Designing a minibinder against a bacterial cupin

The target is a bacterial cupin domain-containing protein: MPSKVYKARYEDLPRQLRYGGAFGESAVVMDGAILKFAWGKPVPVAMTGRAAEAGKPDVHPWDQLMLMLKGKVEVTLGENGDLGTWEVAAGEFIYIPSNVPHIGRTLGDEEAVGVEIFAPVREDYLDMAEHQLAYERGEAPAPSGPRDMPVKAAEAVPAAE

The starting binder has 91 residues: MEENLSLREQLRAIRRFLRRNGPRYLSPRQRRRLRRQYRRLRRLVNSPRGRYSYRYLRRRVQRLIARIRYLVRRYRNRREYYDNGVYRPFR

In silico complex, binder last:
Amino acid sequence: MPSKVYKARYEDLPRQLRYGGAFGESAVVMDGAILKFAWGKPVPVAMTGRAAEAGKPDVHPWDQLMLMLKGKVEVTLGENGDLGTWEVAAGEFIYIPSNVPHIGRTLGDEEAVGVEIFAPVREDYLDMAEHQLAYERGEAPAPSGPRDMPVKAAEAVPAAE
Amino acid sequence: MEENLSLREQLRAIRRFLRRNGPRYLSPRQRRRLRRQYRRLRRLVNSPRGRYSYRYLRRRVQRLIARIRYLVRRYRNRREYYDNGVYRPFR
Repeated sequence: MPSKVYKARYEDLPRQLRYGGAFGESAVVMDGAILKFAWGKPVPVAMTGRAAEAGKPDVHPWDQLMLMLKGKVEVTLGENGDLGTWEVAAGEFIYIPSNVPHIGRTLGDEEAVGVEIFAPVREDYLDMAEHQLAYERGEAPAPSGPRDMPVKAAEAVPAAE
Repeated sequence: MEENLSLREQLRAIRRFLRRNGPRYLSPRQRRRLRRQYRRLRRLVNSPRGRYSYRYLRRRVQRLIARIRYLVRRYRNRREYYDNGVYRPFR
């Protein structure tokens, strides 16, 4: 369980790139949830995979909330899209309960950026949080520190573990 | 799910799976996290009577089983799931 303060600009987080750089992801983890930042470029339909597989939704046993920071995505819900199609633009979110089939894609000509919150922690996403976990182990520095240390707060606070 | 298995029996099955089969299908990091979740859940199940409803505890145990099964399935199908040329953003 992460126990140290961790502050960063999400644009500066190390990303795992997929599909020749068309999709990027990074994560931070806390007790009970993992937050996956995602950068999805618009891609030609031909690059979205084989036609039969492009329409297959994802299903998983985690609750998920997708909050869009930039751009917009289309999210189709249900095994055959029978729960409807939603547009989620910057400043909006959609909550997708566990085991609800869903498929998303970037809309428009701009990169979409969002954060997907999964609860409980998705263990298969922990490698994307290695930057934070390495810091937690003392193997990497923090991305940023506190702005001010009036009265030498380090003297009043035990050494970080 | 088997109606007649107690929550404790299901927890023992989870523990045995993680110990015996876990290294084959799960990374060390995943196993450490899943063992921690197992221990936390075992403590809840062993809590004094009435602190947690049976329905709540049963749901938690079943969800842990479902997550382990999903992770094992992803590992077994990893070629199809990772880097097979299919663009699958926002999963």

The site has two parts. Binder helices 2 and 3 lie against the target's His60 to Trp62 loop and an acid-rich helix beginning at Glu123, while the binder's tail reaches the target's strands. All structures and outcomes here are computed, not measured. Each mutant is compared with the template, the best design so far, and every replacement is in the binder.

1. Problem: Does Asn84 to Leu cost any predicted binding? Solution: No, it holds, and the template stays. Asn84, in helix 3, has no lasting contact. Leucine hydrogen-bonds to target Arg50 through the backbone, but binder Val86 and Tyr87 lose hydrogen bonds, perhaps cancelling the gain.

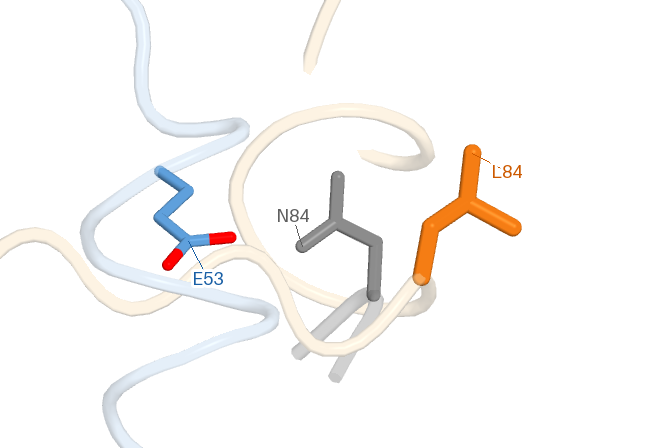
Asn84 to Leu near target Glu53, with the old side chain gray, the new one orange and target residues blue. Only one of the repeated predictions is pictured each time, with dashes for its possible hydrogen bonds; a bond that most other predictions lack is treated as absent in the text.

2. Problem: Is Arg67 to Val expected to bind better or worse? Solution: About the same, so it is not kept. This helix 3 arginine rests on target Pro61, Trp62 and Pro120. Valine retains the first two, suggesting that nonpolar contact matters more here than charge.

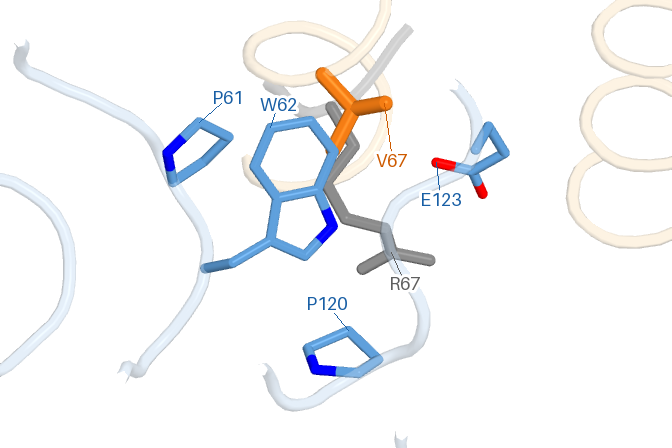
Arg67 to Val with target Pro61, Trp62, Pro120 and Glu123.

3. Problem: Judge Gln30 to Glu with Arg91 to Phe: does predicted binding drop? Solution: Yes, and both are discarded. In helix 2, glutamate keeps glutamine's contact with target Glu123 and adds Asp124, placing acid against acids. At the tail's end, phenylalanine loses arginine's backbone hydrogen bonds to target His60 and His102 and only grazes the surface. Either could be responsible.

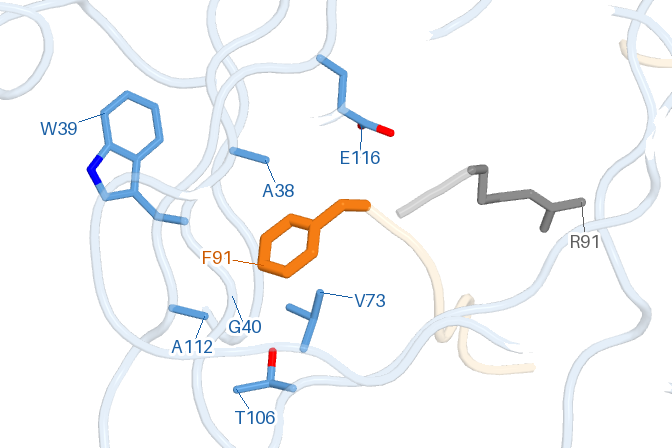
Arg91 to Phe with target Ala38, Val73 and Glu116.

4. Problem: Assess whether Tyr70 to Arg with Leu71 to Lys damages modelled binding. Solution: It does, severely, leaving no reliable pose. In the template, these helix 3 residues cover target His60 to Trp62, Glu123 and Asp124. Flexible, charged side chains probably replace that packing poorly, though their effects cannot be separated.

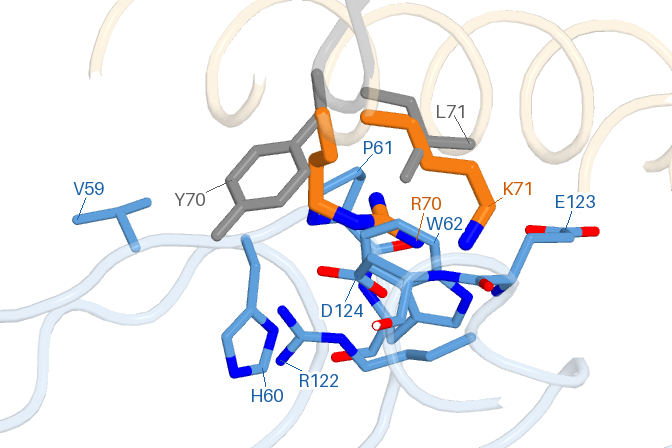
Tyr70 to Arg and Leu71 to Lys with target Pro61, Trp62 and Glu123.

5. Problem: Is Arg33 to Lys a predicted gain, loss or neutral change? Solution: A large loss, and the binder's placement becomes uncertain. Arg33, in helix 2, lies against target Glu123 and Leu126. Lysine preserves the charge, so what is missing may be arginine's broad, flat end.

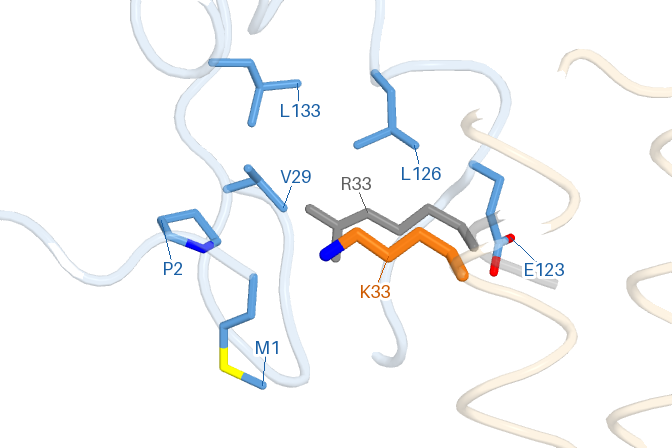
Arg33 to Lys with target Glu123 and Leu126.

6. Problem: Would Arg91 to Tyr bind better or worse than the template? Solution: Neither, by prediction, so arginine stays. The backbone bonds to target His60 and His102 give way to hydrogen bonds with Arg18, Glu25 and Glu116 and packing against Phe23 and Tyr125. The exchange looks even.

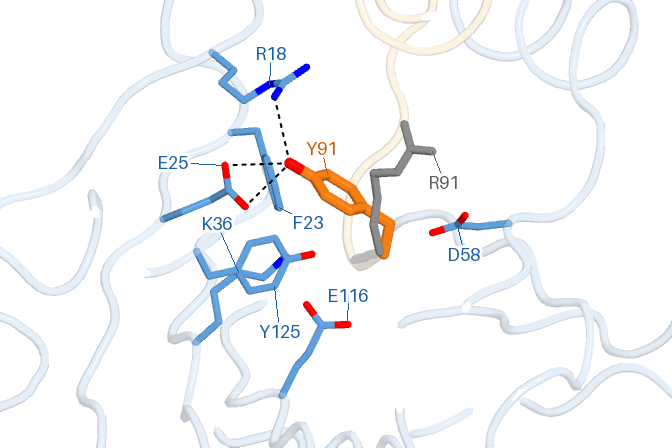
Arg91 to Tyr with target Arg18, Phe23, Glu25 and Tyr125.

7. Problem: Does Arg29 to His with Tyr87 to Ile cost predicted binding? Solution: Yes, a great deal, and no dependable pose emerges. Arg29, in helix 2, forms salt bridges with target Asp127 and Glu130, while the tail's Tyr87 contacts target Tyr19, Ala22, Val43 and Thr48. Histidine is shorter and mostly uncharged, and isoleucine lacks a ring; either may matter.

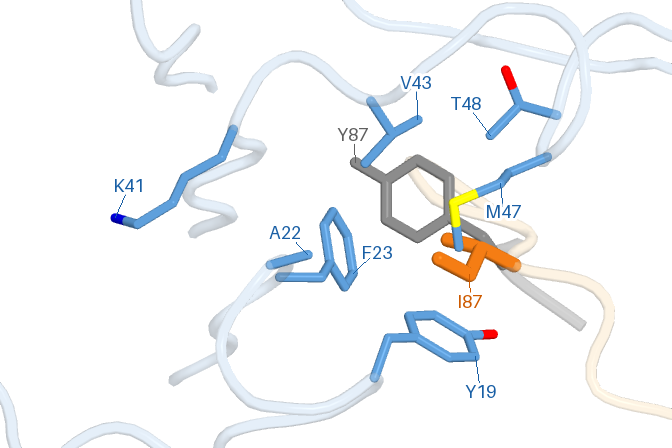
Tyr87 to Ile with target Tyr19, Ala22 and Val43.

8. Problem: Is Tyr87 to Lys expected to bind better or worse? Solution: Worse, so it is dropped. Of tyrosine's partners, lysine keeps only target Tyr19, and binder Phe90 loses touch with target Phe23 and Gly40. This largely nonpolar patch seems to prefer a ring to a charge.

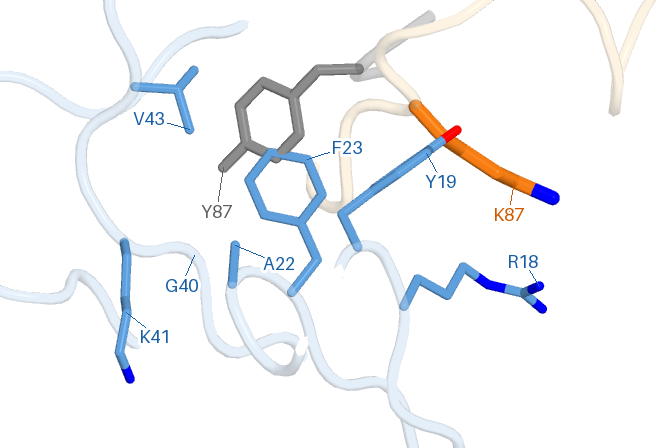
Tyr87 to Lys with target Tyr19, Ala22 and Val43.

9. Problem: Judge Arg29 to Trp with Phe90 to Leu: does modelled binding drop? Solution: Yes, sharply, and the pose is unresolved. Tryptophan cannot form arginine's salt bridges. Leucine may underfill the pocket that the tail's Phe90 occupies among target Ala38, Met66, Val73 and Ala112. Neither can be singled out.

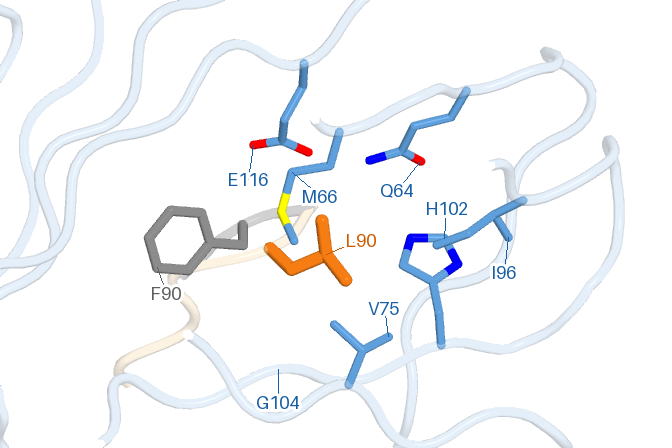
Phe90 to Leu with target Met66, Val75 and Ile96.

10. Problem: Assess whether Tyr70 to Asn damages predicted binding. Solution: It does, greatly, with no trustworthy placement. Tyrosine spans target His60, Pro61 and Trp62 and hydrogen-bonds to Arg122. Small, polar asparagine probably cannot cover that surface, and this time the loss belongs to position 70 alone.

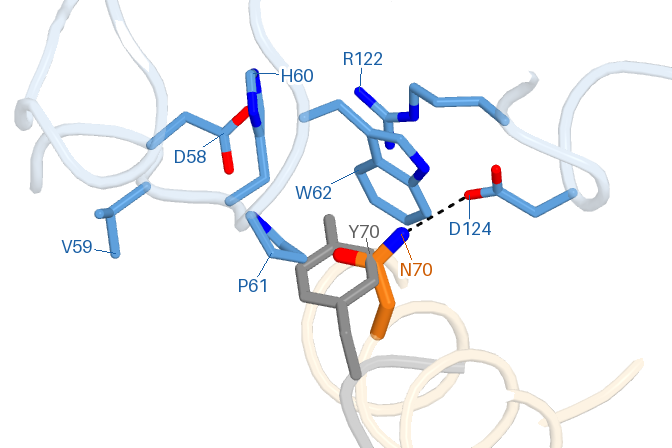
Tyr70 to Asn with target His60, Pro61, Trp62 and Arg122.

11. Problem: Label Leu34 to Lys with Leu71 to Lys as a predicted gain, loss or neutral change. Solution: A large loss, without a credible pose. The leucines, from helices 2 and 3, both touch target Glu123. Lysine might seem suited to that acid, but nonpolar packing by one or both leucines appears more valuable.

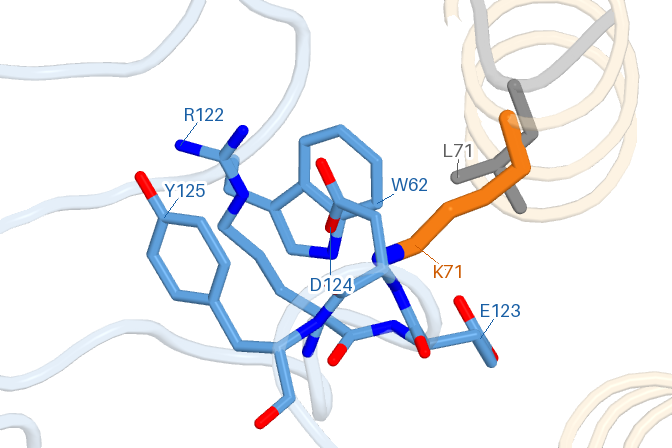
Leu71 to Lys with target Trp62, Glu123 and Asp124.

12. Problem: Would Arg29 to Leu with Pro89 to Ile bind better or worse? Solution: Worse, by prediction, so the template stands. Leu29 retains only target Leu126, giving up Leu133 and both salt bridges. In the tail, Ile89 keeps proline's contact with target Phe23 and adds Gly104 to Thr106. The lost bridges are a plausible cause, though not an isolated one.

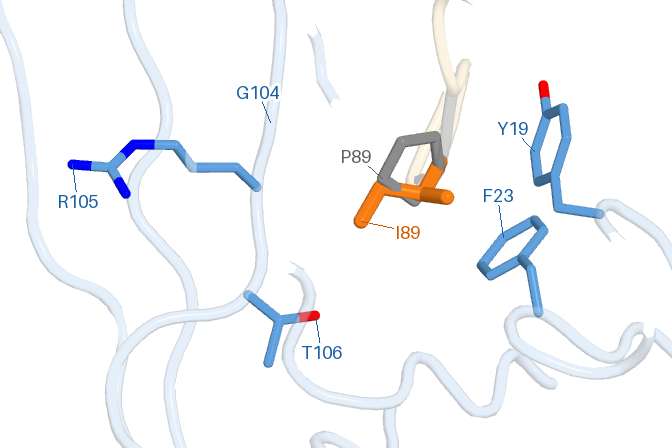
Pro89 to Ile with target Phe23, Gly104 and Thr106.

13. Problem: Does Gly85 to Asn cost any predicted binding? Solution: No, it brings a large gain and becomes the template. At the end of helix 3, glycine brushes target Met47 and asparagine merely brushes Phe23, which explains little. The tail does resettle, trading hydrogen bonds for packing: binder Val86 on target Tyr19, Tyr87 on Met47 and Arg88 on Ile103. Replacing flexible glycine may favor this arrangement.

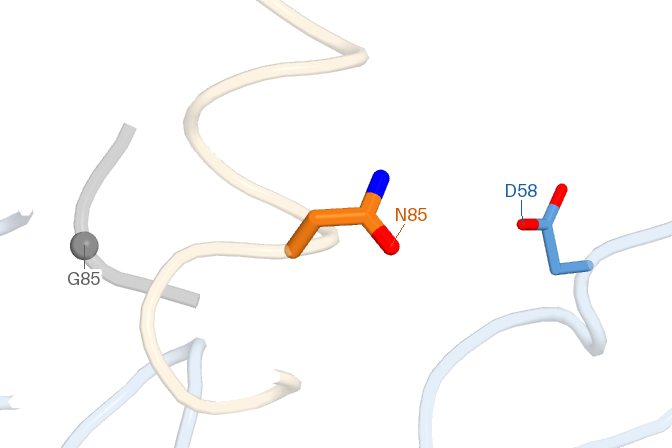
Gly85 to Asn near target Asp58.

14. Problem: Is Tyr87 to Pro expected to bind better or worse than the new template? Solution: Worse, and it is set aside. Tyrosine now lies on target Ala22, Val43, Pro44 and Met47, whereas proline touches Tyr19 and Phe23. Vacating that nonpolar patch apparently outweighs a new salt bridge from binder Arg88 to target Asp58.

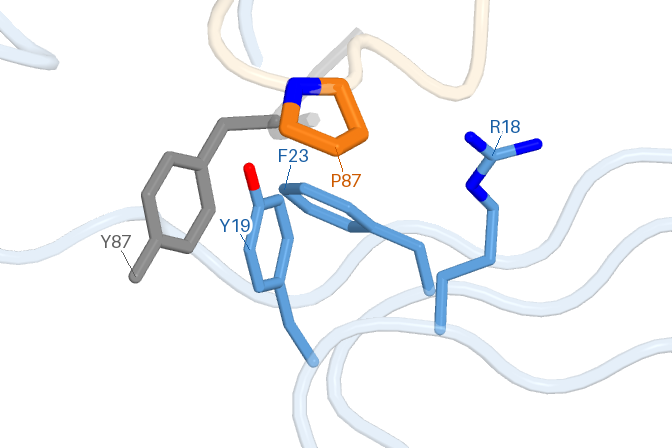
Tyr87 to Pro with target Arg18, Tyr19 and Phe23.

15. Problem: Judge Arg33 to Tyr with Tyr87 to Phe: does predicted binding drop? Solution: No, it climbs, and both enter the template. Tyr33 keeps arginine's contacts with target Val121, Glu123 and Leu126 and adds Met1, consistent with a flat side chain suiting this spot. Phe87 still covers target Ala22, Val43 and Met47, so the hydroxyl seems dispensable. The credit belongs to the pair.

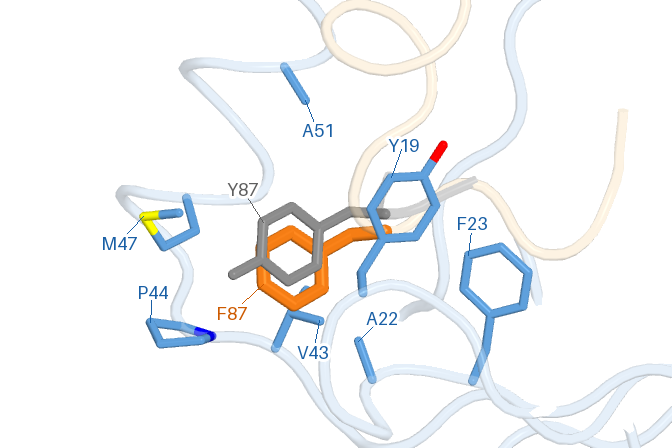
Tyr87 to Phe with target Ala22, Val43 and Met47.

16. Problem: Assess whether Arg88 to Asn damages modelled binding. Solution: It does, so arginine stays. This tail residue hydrogen-bonds to the backbone of target Lys56 and leans on Ile103. Asparagine bonds to and touches only Gly104, probably lacking the reach for those partners.

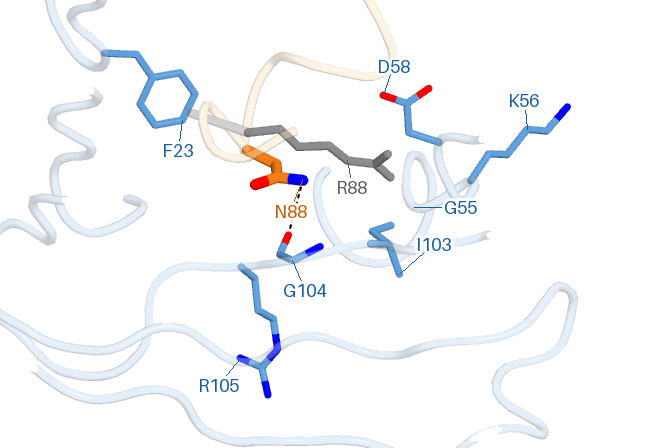
Arg88 to Asn with target Lys56, Ile103 and Gly104.

17. Problem: Is Ser27 to Thr a predicted gain, loss or neutral change? Solution: Neutral, and it is not adopted. Neither residue makes lasting contact with the target from this loop, so the extra methyl group likely has little to act on.

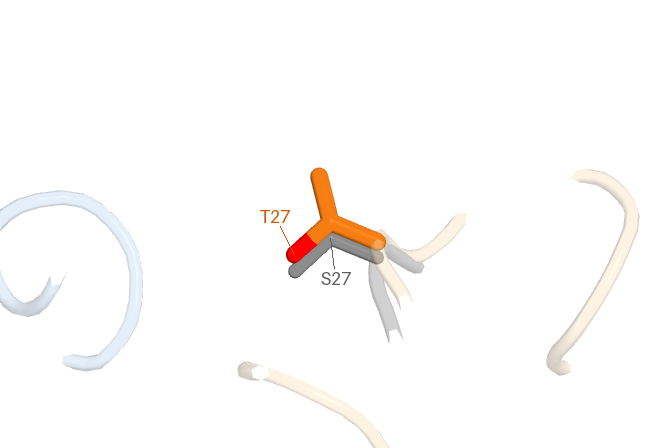
Ser27 to Thr, with no target residue close enough to draw.

The best design is mutant 15, which carries Arg33 to Tyr, Gly85 to Asn and Tyr87 to Phe and is predicted to bind far better than the starting binder: MEENLSLREQLRAIRRFLRRNGPRYLSPRQRRYLRRQYRRLRRLVNSPRGRYSYRYLRRRVQRLIARIRYLVRRYRNRREYYDNNVFRPFR

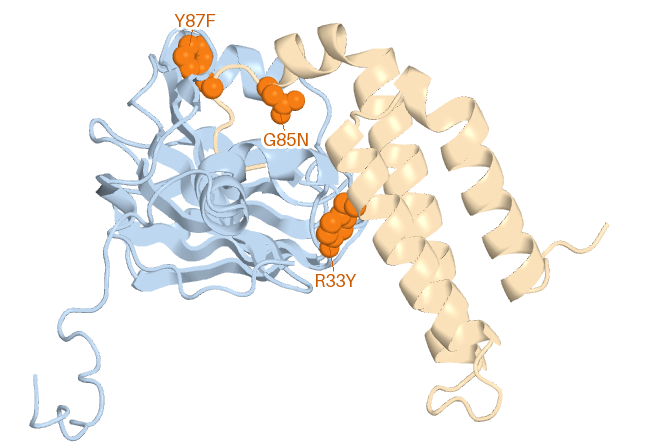
The final complex, with the target pale blue, the binder pale orange and side chains that differ from the start as orange spheres.

On the binder's helices, the predictions favor tyrosine at 70 over the target's His60 to Trp62 loop and a broad, flat side chain at 33 against target Glu123 and Leu126. They also support keeping Arg29 for the target's acids and leucines at 34 and 71, although these change only in paired replacements.

Toward the tail, they favor asparagine over glycine at 85, an aromatic ring at 87 for the patch around target Val43, and arginine's reach at 88. Phe90 fills a hydrophobic pocket and looks worth keeping, though it is never replaced alone. Binder positions 27, 67, 84 and 91 each tolerate a replacement. What to avoid, by these predictions, is proline at 87, asparagine at 70 or 88, and lysine in place of side chains that pack against the target, even beside its acids.